The starting design was a 72-residue helical minibinder set against the glycine cleavage system transcriptional repressor from Aeromonadaceae. All structures and binding effects described here were predicted, and none was measured.

Target sequence: MKTLVATLIGPDKTGLVKQLAALIHQHHGSWQGSAMSELAGYFAGIVEIQVPAEHSDKLERALKSLPEFQVQLVEGKGPTLQGQQLRLTVTANDRLGIIQEVTDILDSLHISVKSLKTHSHPAPITGIALFEAQSTLTLPHGQTLGDLQSRLEALSDDLVVDIELL

Starting design: NEAARRERLRNIARATRDFREVLETFLRLLANGELSPEEIAAFLPYLARLFRRVQKAVRLFAEGEAEDARAQ

Folding the sequences together gives this model.
Amino acid sequence: MKTLVATLIGPDKTGLVKQLAALIHQHHGSWQGSAMSELAGYFAGIVEIQVPAEHSDKLERALKSLPEFQVQLVEGKGPTLQGQQLRLTVTANDRLGIIQEVTDILDSLHISVKSLKTHSHPAPITGIALFEAQSTLTLPHGQTLGDLQSRLEALSDDLVVDIELL
Amino acid sequence: NEAARRERLRNIARATRDFREVLETFLRLLANGELSPEEIAAFLPYLARLFRRVQKAVRLFAEGEAEDARAQ
Repeated sequence: MKTLVATLIGPDKTGLVKQLAALIHQHHGSWQGSAMSELAGYFAGIVEIQVPAEHSDKLERALKSLPEFQVQLVEGKGPTLQGQQLRLTVTANDRLGIIQEVTDILDSLHISVKSLKTHSHPAPITGIALFEAQSTLTLPHGQTLGDLQSRLEALSDDLVVDIELL
Repeated sequence: NEAARRERLRNIARATRDFREVLETFLRLLANGELSPEEIAAFLPYLARLFRRVQKAVRLFAEGEAEDARAQ
């Protein structure tokens, strides 16, 4: 068995996920983890595939032959993250640099980011742009939730932090 | 210090004022039947977020008071 990690990007269209799942199954691949989304008219993401080694070359060629998509593949190394898993949600009034400020804190605490999803939307009535970030994190040994929360909350008065242990 | 204490109190006042203003607007529109179910659903999460800002401001003030008391 071989682990493949595939990335893809192309124009968003109906049935793409079904087409991808069928192609992987046809070539004896098993869809493991994935993160995929449409942004600005393009569908893009990453998928982890388990496949018998004897089928992997054909599967790679099939994936790279998908019309209208750029596909890249690497052999997976497996996860090496250690520590407490967390789900972090940050909400604040949106402003230039807020993502950099948040990620600088995470980096300074040596926190590994497994996933990050962000968006901005207007508040009801006031129309103030609101920023929201949701992330899955690995908290290294020796770091506390209190340290993370305190550092993030210090960025601005309106910034609110939610932390969920996983 | 006294300047930090005053800023924490101003933060409570700002957070509370913002929450009050949005709450009062919501209540007026609701009472007048001017909100659709979709608008009500969007409004309540935002109002809850503003209340959490108030809770944060009060917690940080209380922590500062306890810290100042220990330094005395």

The binder's second helix made most of the contacts, running from a largely nonpolar target patch around Pro124, Ile125 and Leu130 to an acidic stretch containing Glu153, Asp157 and Asp158. The first helix also reached both regions, touching target Ile125 and Asp157.

Step 1 changed binder glutamate 7, which lay near the like-charged target Asp157, to arginine. Predicted binding strength seemed level with that of the starting design, which was retained. Arg7 found no lasting partner, suggesting that charge mattered little at this peripheral position.

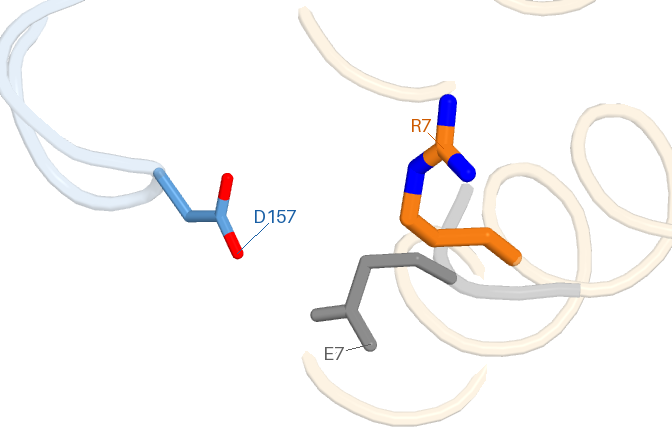
Glutamate 7 to arginine beside target Asp157, with the old side chain gray, the new one orange and the target blue. Only one of the repeated predictions is pictured each time, with dashes for its possible hydrogen bonds; some don't hold up in repeat predictions, and the text doesn't count them.

Step 2 changed binder tyrosine 46, which rested against target Ala123, Pro124 and Leu130, to isoleucine. Set against the starting design, the variant was a weaker predicted binder. It could not be placed reliably on the target, perhaps because a short, branched side chain could not cover the same surface as the ring.

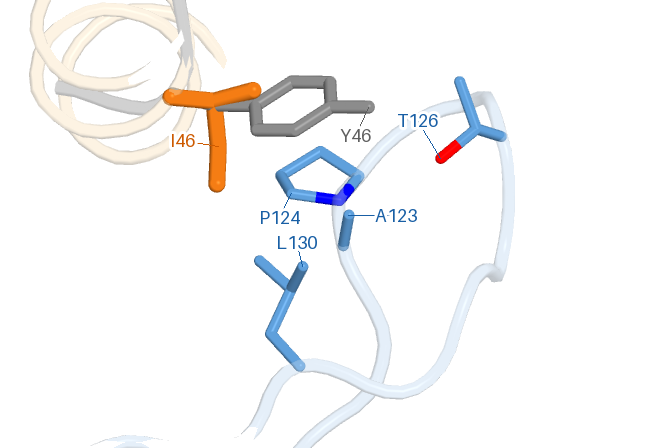
Tyrosine 46 to isoleucine, with target Ala123, Pro124, Thr126 and Leu130.

Step 3 changed binder phenylalanine 43, which touched target Ile125, to isoleucine. This left the modelled hold on the target tighter, and the variant became the best design so far. Ile43 met both Pro124 and Ile125, so its aliphatic shape probably fitted this target loop better.

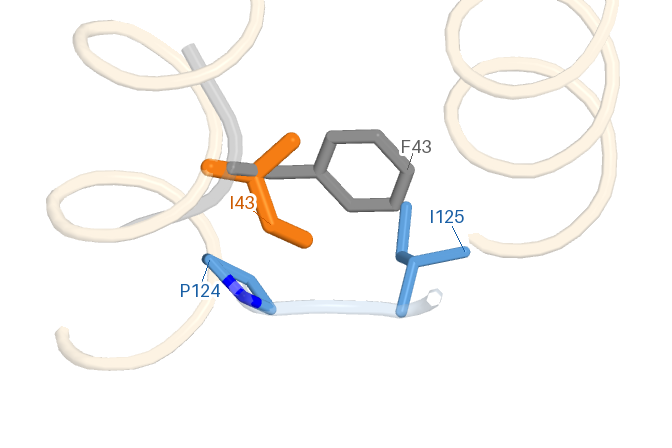
Phenylalanine 43 to isoleucine, with target Pro124 and Ile125.

Step 4 combined arginine 14 to histidine with arginine 53 to serine. Binder Arg14 had formed a salt bridge with target Asp157, and Arg53 had lain against target Asp158. Computed binding strength was lower than for the best design so far. His14 made no stable contact, Ser53 only grazed the target, and binder Asn11 lost Asp157, although binder Arg49 gained a salt bridge to Asp158. Removing positive charge beside an acidic loop was a plausible cause, but neither substitution was tested alone.

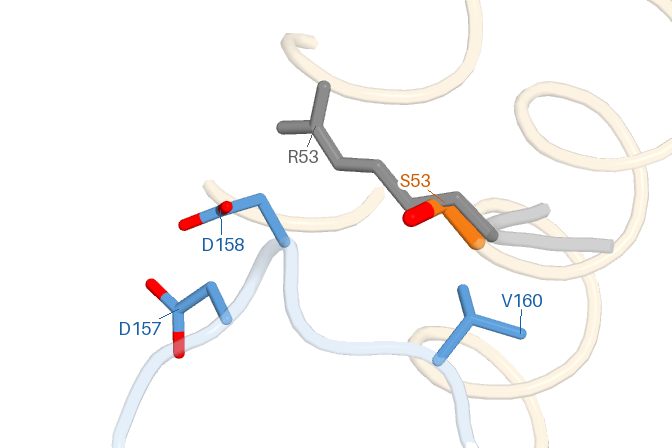
Arginine 53 to serine, with target Asp157, Asp158 and Val160.

Step 5 changed binder tyrosine 46 to serine. Besides touching target Ala123, Pro124 and Leu130, the tyrosine by now formed a hydrogen bond with Thr126. The variant was predicted to be a weaker binder than the best design so far. Ser46 reached only Pro124, apparently being too small to span the patch.

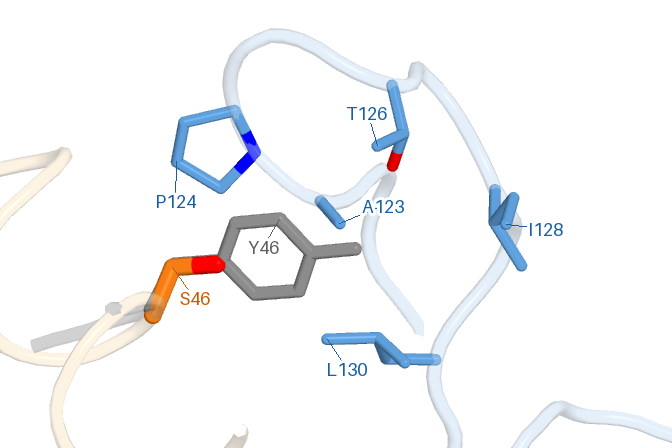
Tyrosine 46 to serine, with target Ala123, Pro124, Thr126, Ile128 and Leu130.

Step 6 changed binder lysine 56 to phenylalanine. The lysine lay along target Glu153 and formed hydrogen bonds with the backbone of Glu153, Ser156, Asp157 and Leu159. The substitution left the predicted hold far looser than that of the best design so far. No dependable bound arrangement emerged. The lysine's ammonium group probably satisfied carbonyl oxygens at the end of a target helix, which a nonpolar ring could not do.

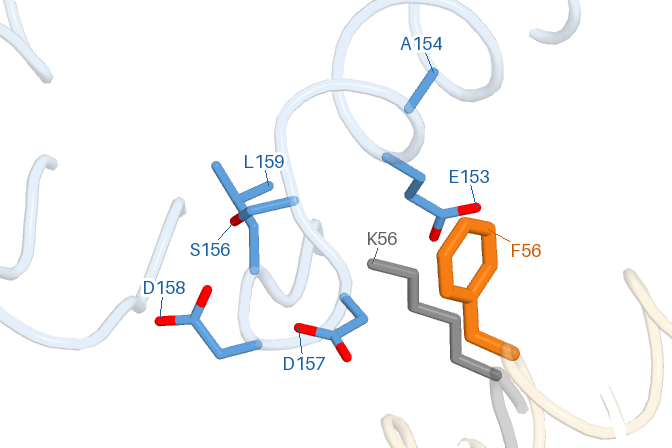
Lysine 56 to phenylalanine, with target Glu153, Ala154 and Ser156 through Leu159.

Step 7 changed the same backbone-bonding lysine 56 to histidine. Predicted binding strength fell far below that of the best design so far, and the binder's placement was uncertain. Histidine can donate hydrogen bonds, but it is shorter and mostly uncharged, which likely made it a poor replacement.

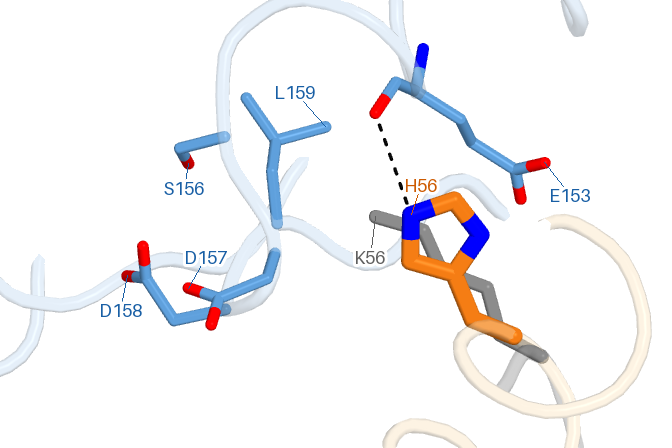
Lysine 56 to histidine, with target Glu153 and Ser156 through Leu159.

Step 8 paired asparagine 11 to tyrosine with lysine 56 to tyrosine, replacing binder residues that touched target Asp157 and the surrounding backbone, respectively. Set against the best design so far, the variant was a far weaker computed binder. It had no trustworthy position on the target. Losing Lys56 could have been enough, given the preceding steps, so the effect of Tyr11 remained unknown.

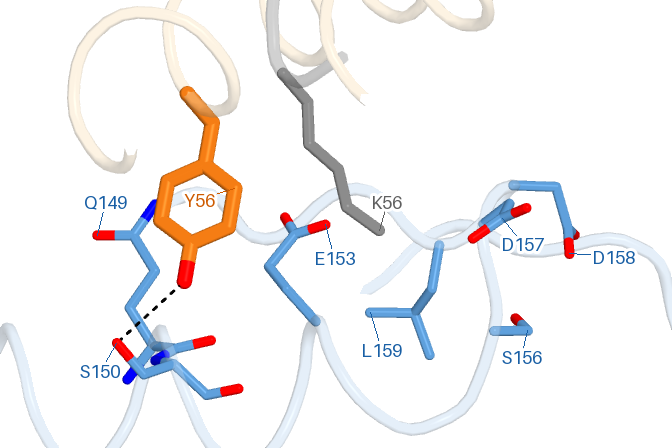
Lysine 56 to tyrosine, with target Gln149, Ser150, Glu153 and Ser156 through Leu159.

Step 9 combined arginine 14 to leucine with tyrosine 46 to phenylalanine. Binder Arg14 had paired with target Asp157, while Tyr46 had covered the nonpolar patch and bonded to target Thr126. The substitutions left the modelled hold looser than in the best design so far. The binder shifted: Leu14 had no steady partner, Phe46 touched only target Leu130, Asn11 left target Asp157, and Arg53 gained target Val160. The missing charge, the missing hydroxyl or both may have been responsible.

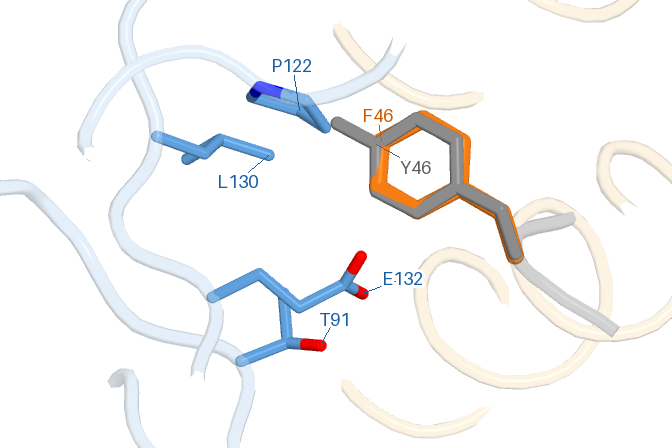
Tyrosine 46 to phenylalanine, with the old binder overlaid on the new pose beside target Thr91, Pro122, Leu130 and Glu132.

Step 10 changed binder arginine 59, which formed a salt bridge with target Glu153, to lysine. Expected binding strength was lower than for the best design so far. Lys59 scarcely reached Glu153, suggesting that the pairing needed arginine's length and broad guanidinium group as well as its charge.

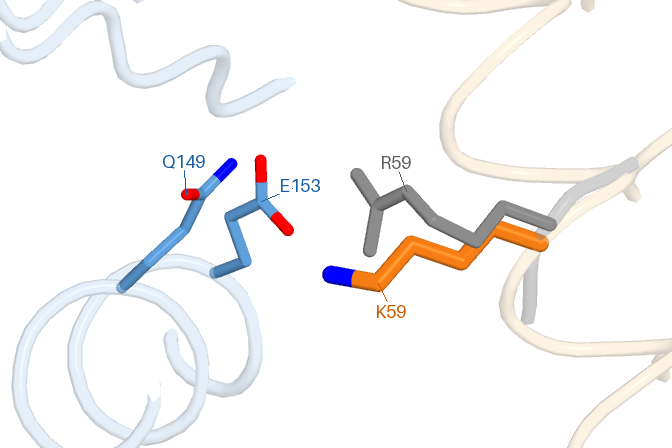
Arginine 59 to lysine, with target Gln149 and Glu153.

Step 11 changed binder asparagine 11, which sat against target Asp157, to aspartate. The variant was predicted to bind about as well as the best design so far and was not adopted. Asp11 kept the contact while bringing like charges together, a repulsion that exposure to solvent may have softened.

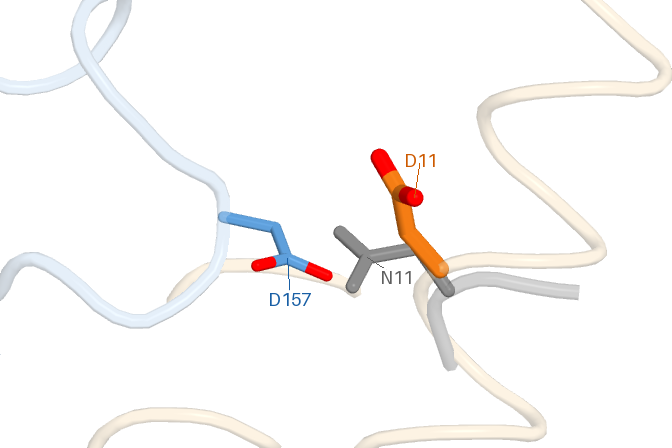
Asparagine 11 to aspartate, with target Asp157.

Step 12 combined leucine 29 to lysine with arginine 52 to glutamine. Binder Leu29 had no regular target contact, whereas Arg52 touched target Val160, bonded to the Val161 backbone and formed a salt bridge with Asp162. The pair left the predicted hold tighter than in the best design so far, and both were carried forward. Lys29 stayed clear of the target, and Gln52 kept only Val160. These contacts did not explain the gain, and neither substitution could be credited separately.

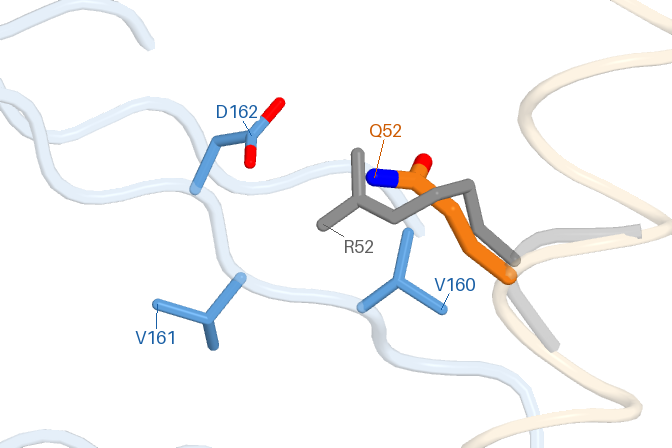
Arginine 52 to glutamine, with target Val160, Val161 and Asp162.

Step 13 changed binder isoleucine 43, which lay against target Pro124 and Ile125, to methionine. Computed binding strength was lower than for the best design so far. Met43 touched the same residues, so the contacts offered no explanation, although a more flexible side chain may have cost more to hold in place.

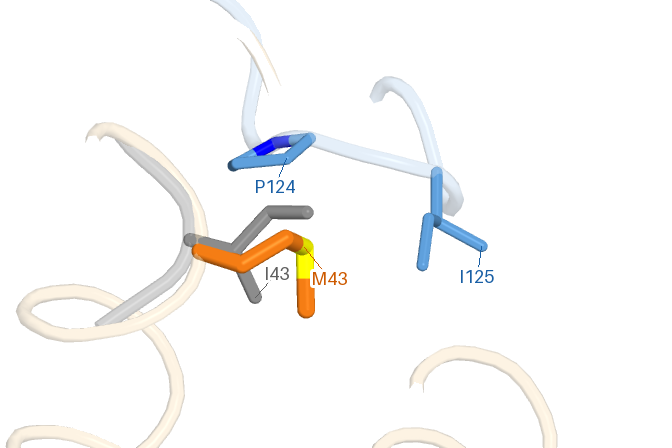
Isoleucine 43 to methionine, with target Pro124 and Ile125.

Step 14 changed binder arginine 49, which at this stage touched only target Thr91, to tyrosine. Set against the best design so far, the variant was a stronger predicted binder and replaced it. Tyr49 contacted target Thr91, Ala92, Leu130 and Val160 and formed a hydrogen bond with the Asp158 backbone. The ring probably covered these uncharged strand residues more fully while its hydroxyl secured a polar edge.

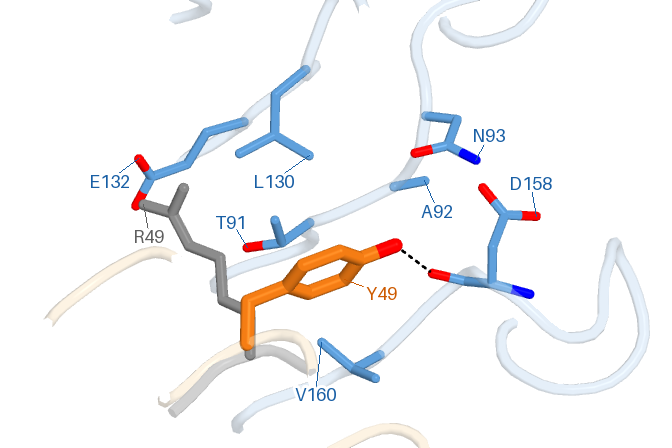
Arginine 49 to tyrosine, with target Thr91, Ala92, Asn93, Leu130, Glu132, Asp158 and Val160.

Step 15 changed binder lysine 56, still bonded to the backbone of target Glu153, Ser156, Asp157 and Leu159, to arginine. This left the modelled hold looser than in the best design so far. Arg56 kept those bonds, leaned on Asp157 and added a salt bridge with Glu153, so the contacts did not account for the loss. The site may have suited a compact ammonium group better than a flat guanidinium.

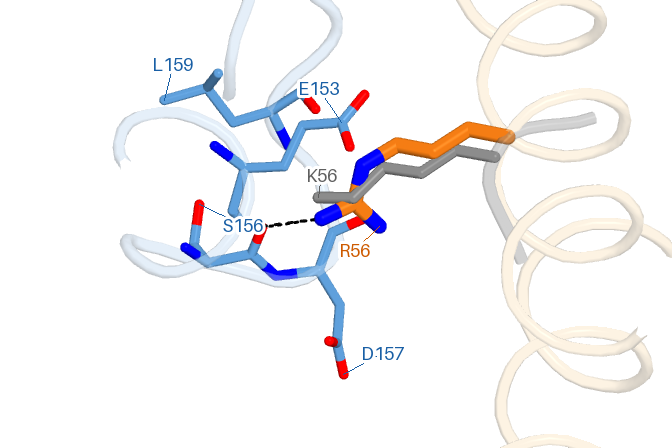
Lysine 56 to arginine, with target Glu153, Ser156, Asp157 and Leu159.

Step 16 changed binder lysine 56, with the same backbone contacts, to glutamate. Predicted binding strength was far lower than for the best design so far. The variant had no well-defined placement, presumably because a carboxylate could not donate hydrogen bonds and was repelled by the acidic surroundings.

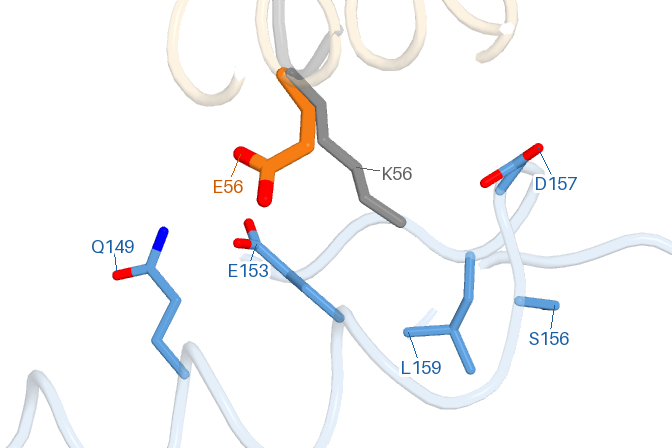
Lysine 56 to glutamate, overlaid on the earlier design's pose, with target Gln149, Glu153, Ser156, Asp157 and Leu159.

The best design overall carried leucine 29 to lysine, phenylalanine 43 to isoleucine, arginine 49 to tyrosine and arginine 52 to glutamine. It was predicted to bind far better than the starting design, and its interface was modelled with confidence.

Final design: NEAARRERLRNIARATRDFREVLETFLRKLANGELSPEEIAAILPYLAYLFQRVQKAVRLFAEGEAEDARAQ

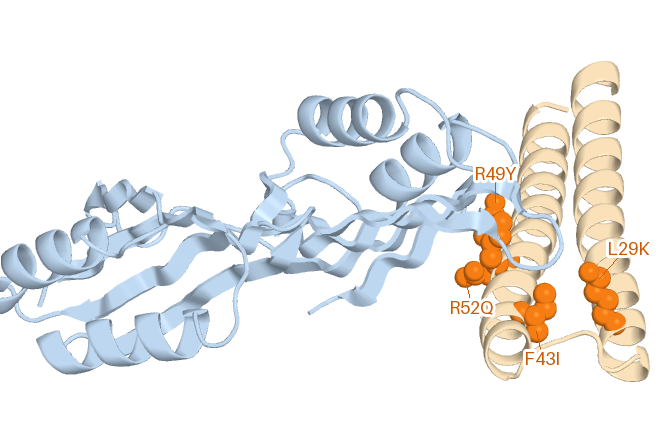
The final complex, with the target pale blue, the binder pale orange and side chains that differ from the start as orange spheres.

Taken together, the predictions favored lysine at binder position 56, bonded to the target backbone between Glu153 and Leu159. Arginine there lowered predicted binding, and aromatic or acidic replacements lowered it greatly. On the less polar surface, they favored binder Ile43 over phenylalanine or methionine against target Pro124 and Ile125, and tyrosines at binder positions 46 and 49, each combining ring contact with a hydrogen bond. Smaller side chains at position 46 were disfavored. Along the acidic stretch, the predictions favored binder Arg59 over lysine and argued against removing Arg14 and Arg53 together. Binder Lys29 and Gln52 were supported only as a pair, while the charge changes tried at positions 7 and 11 made little predicted difference.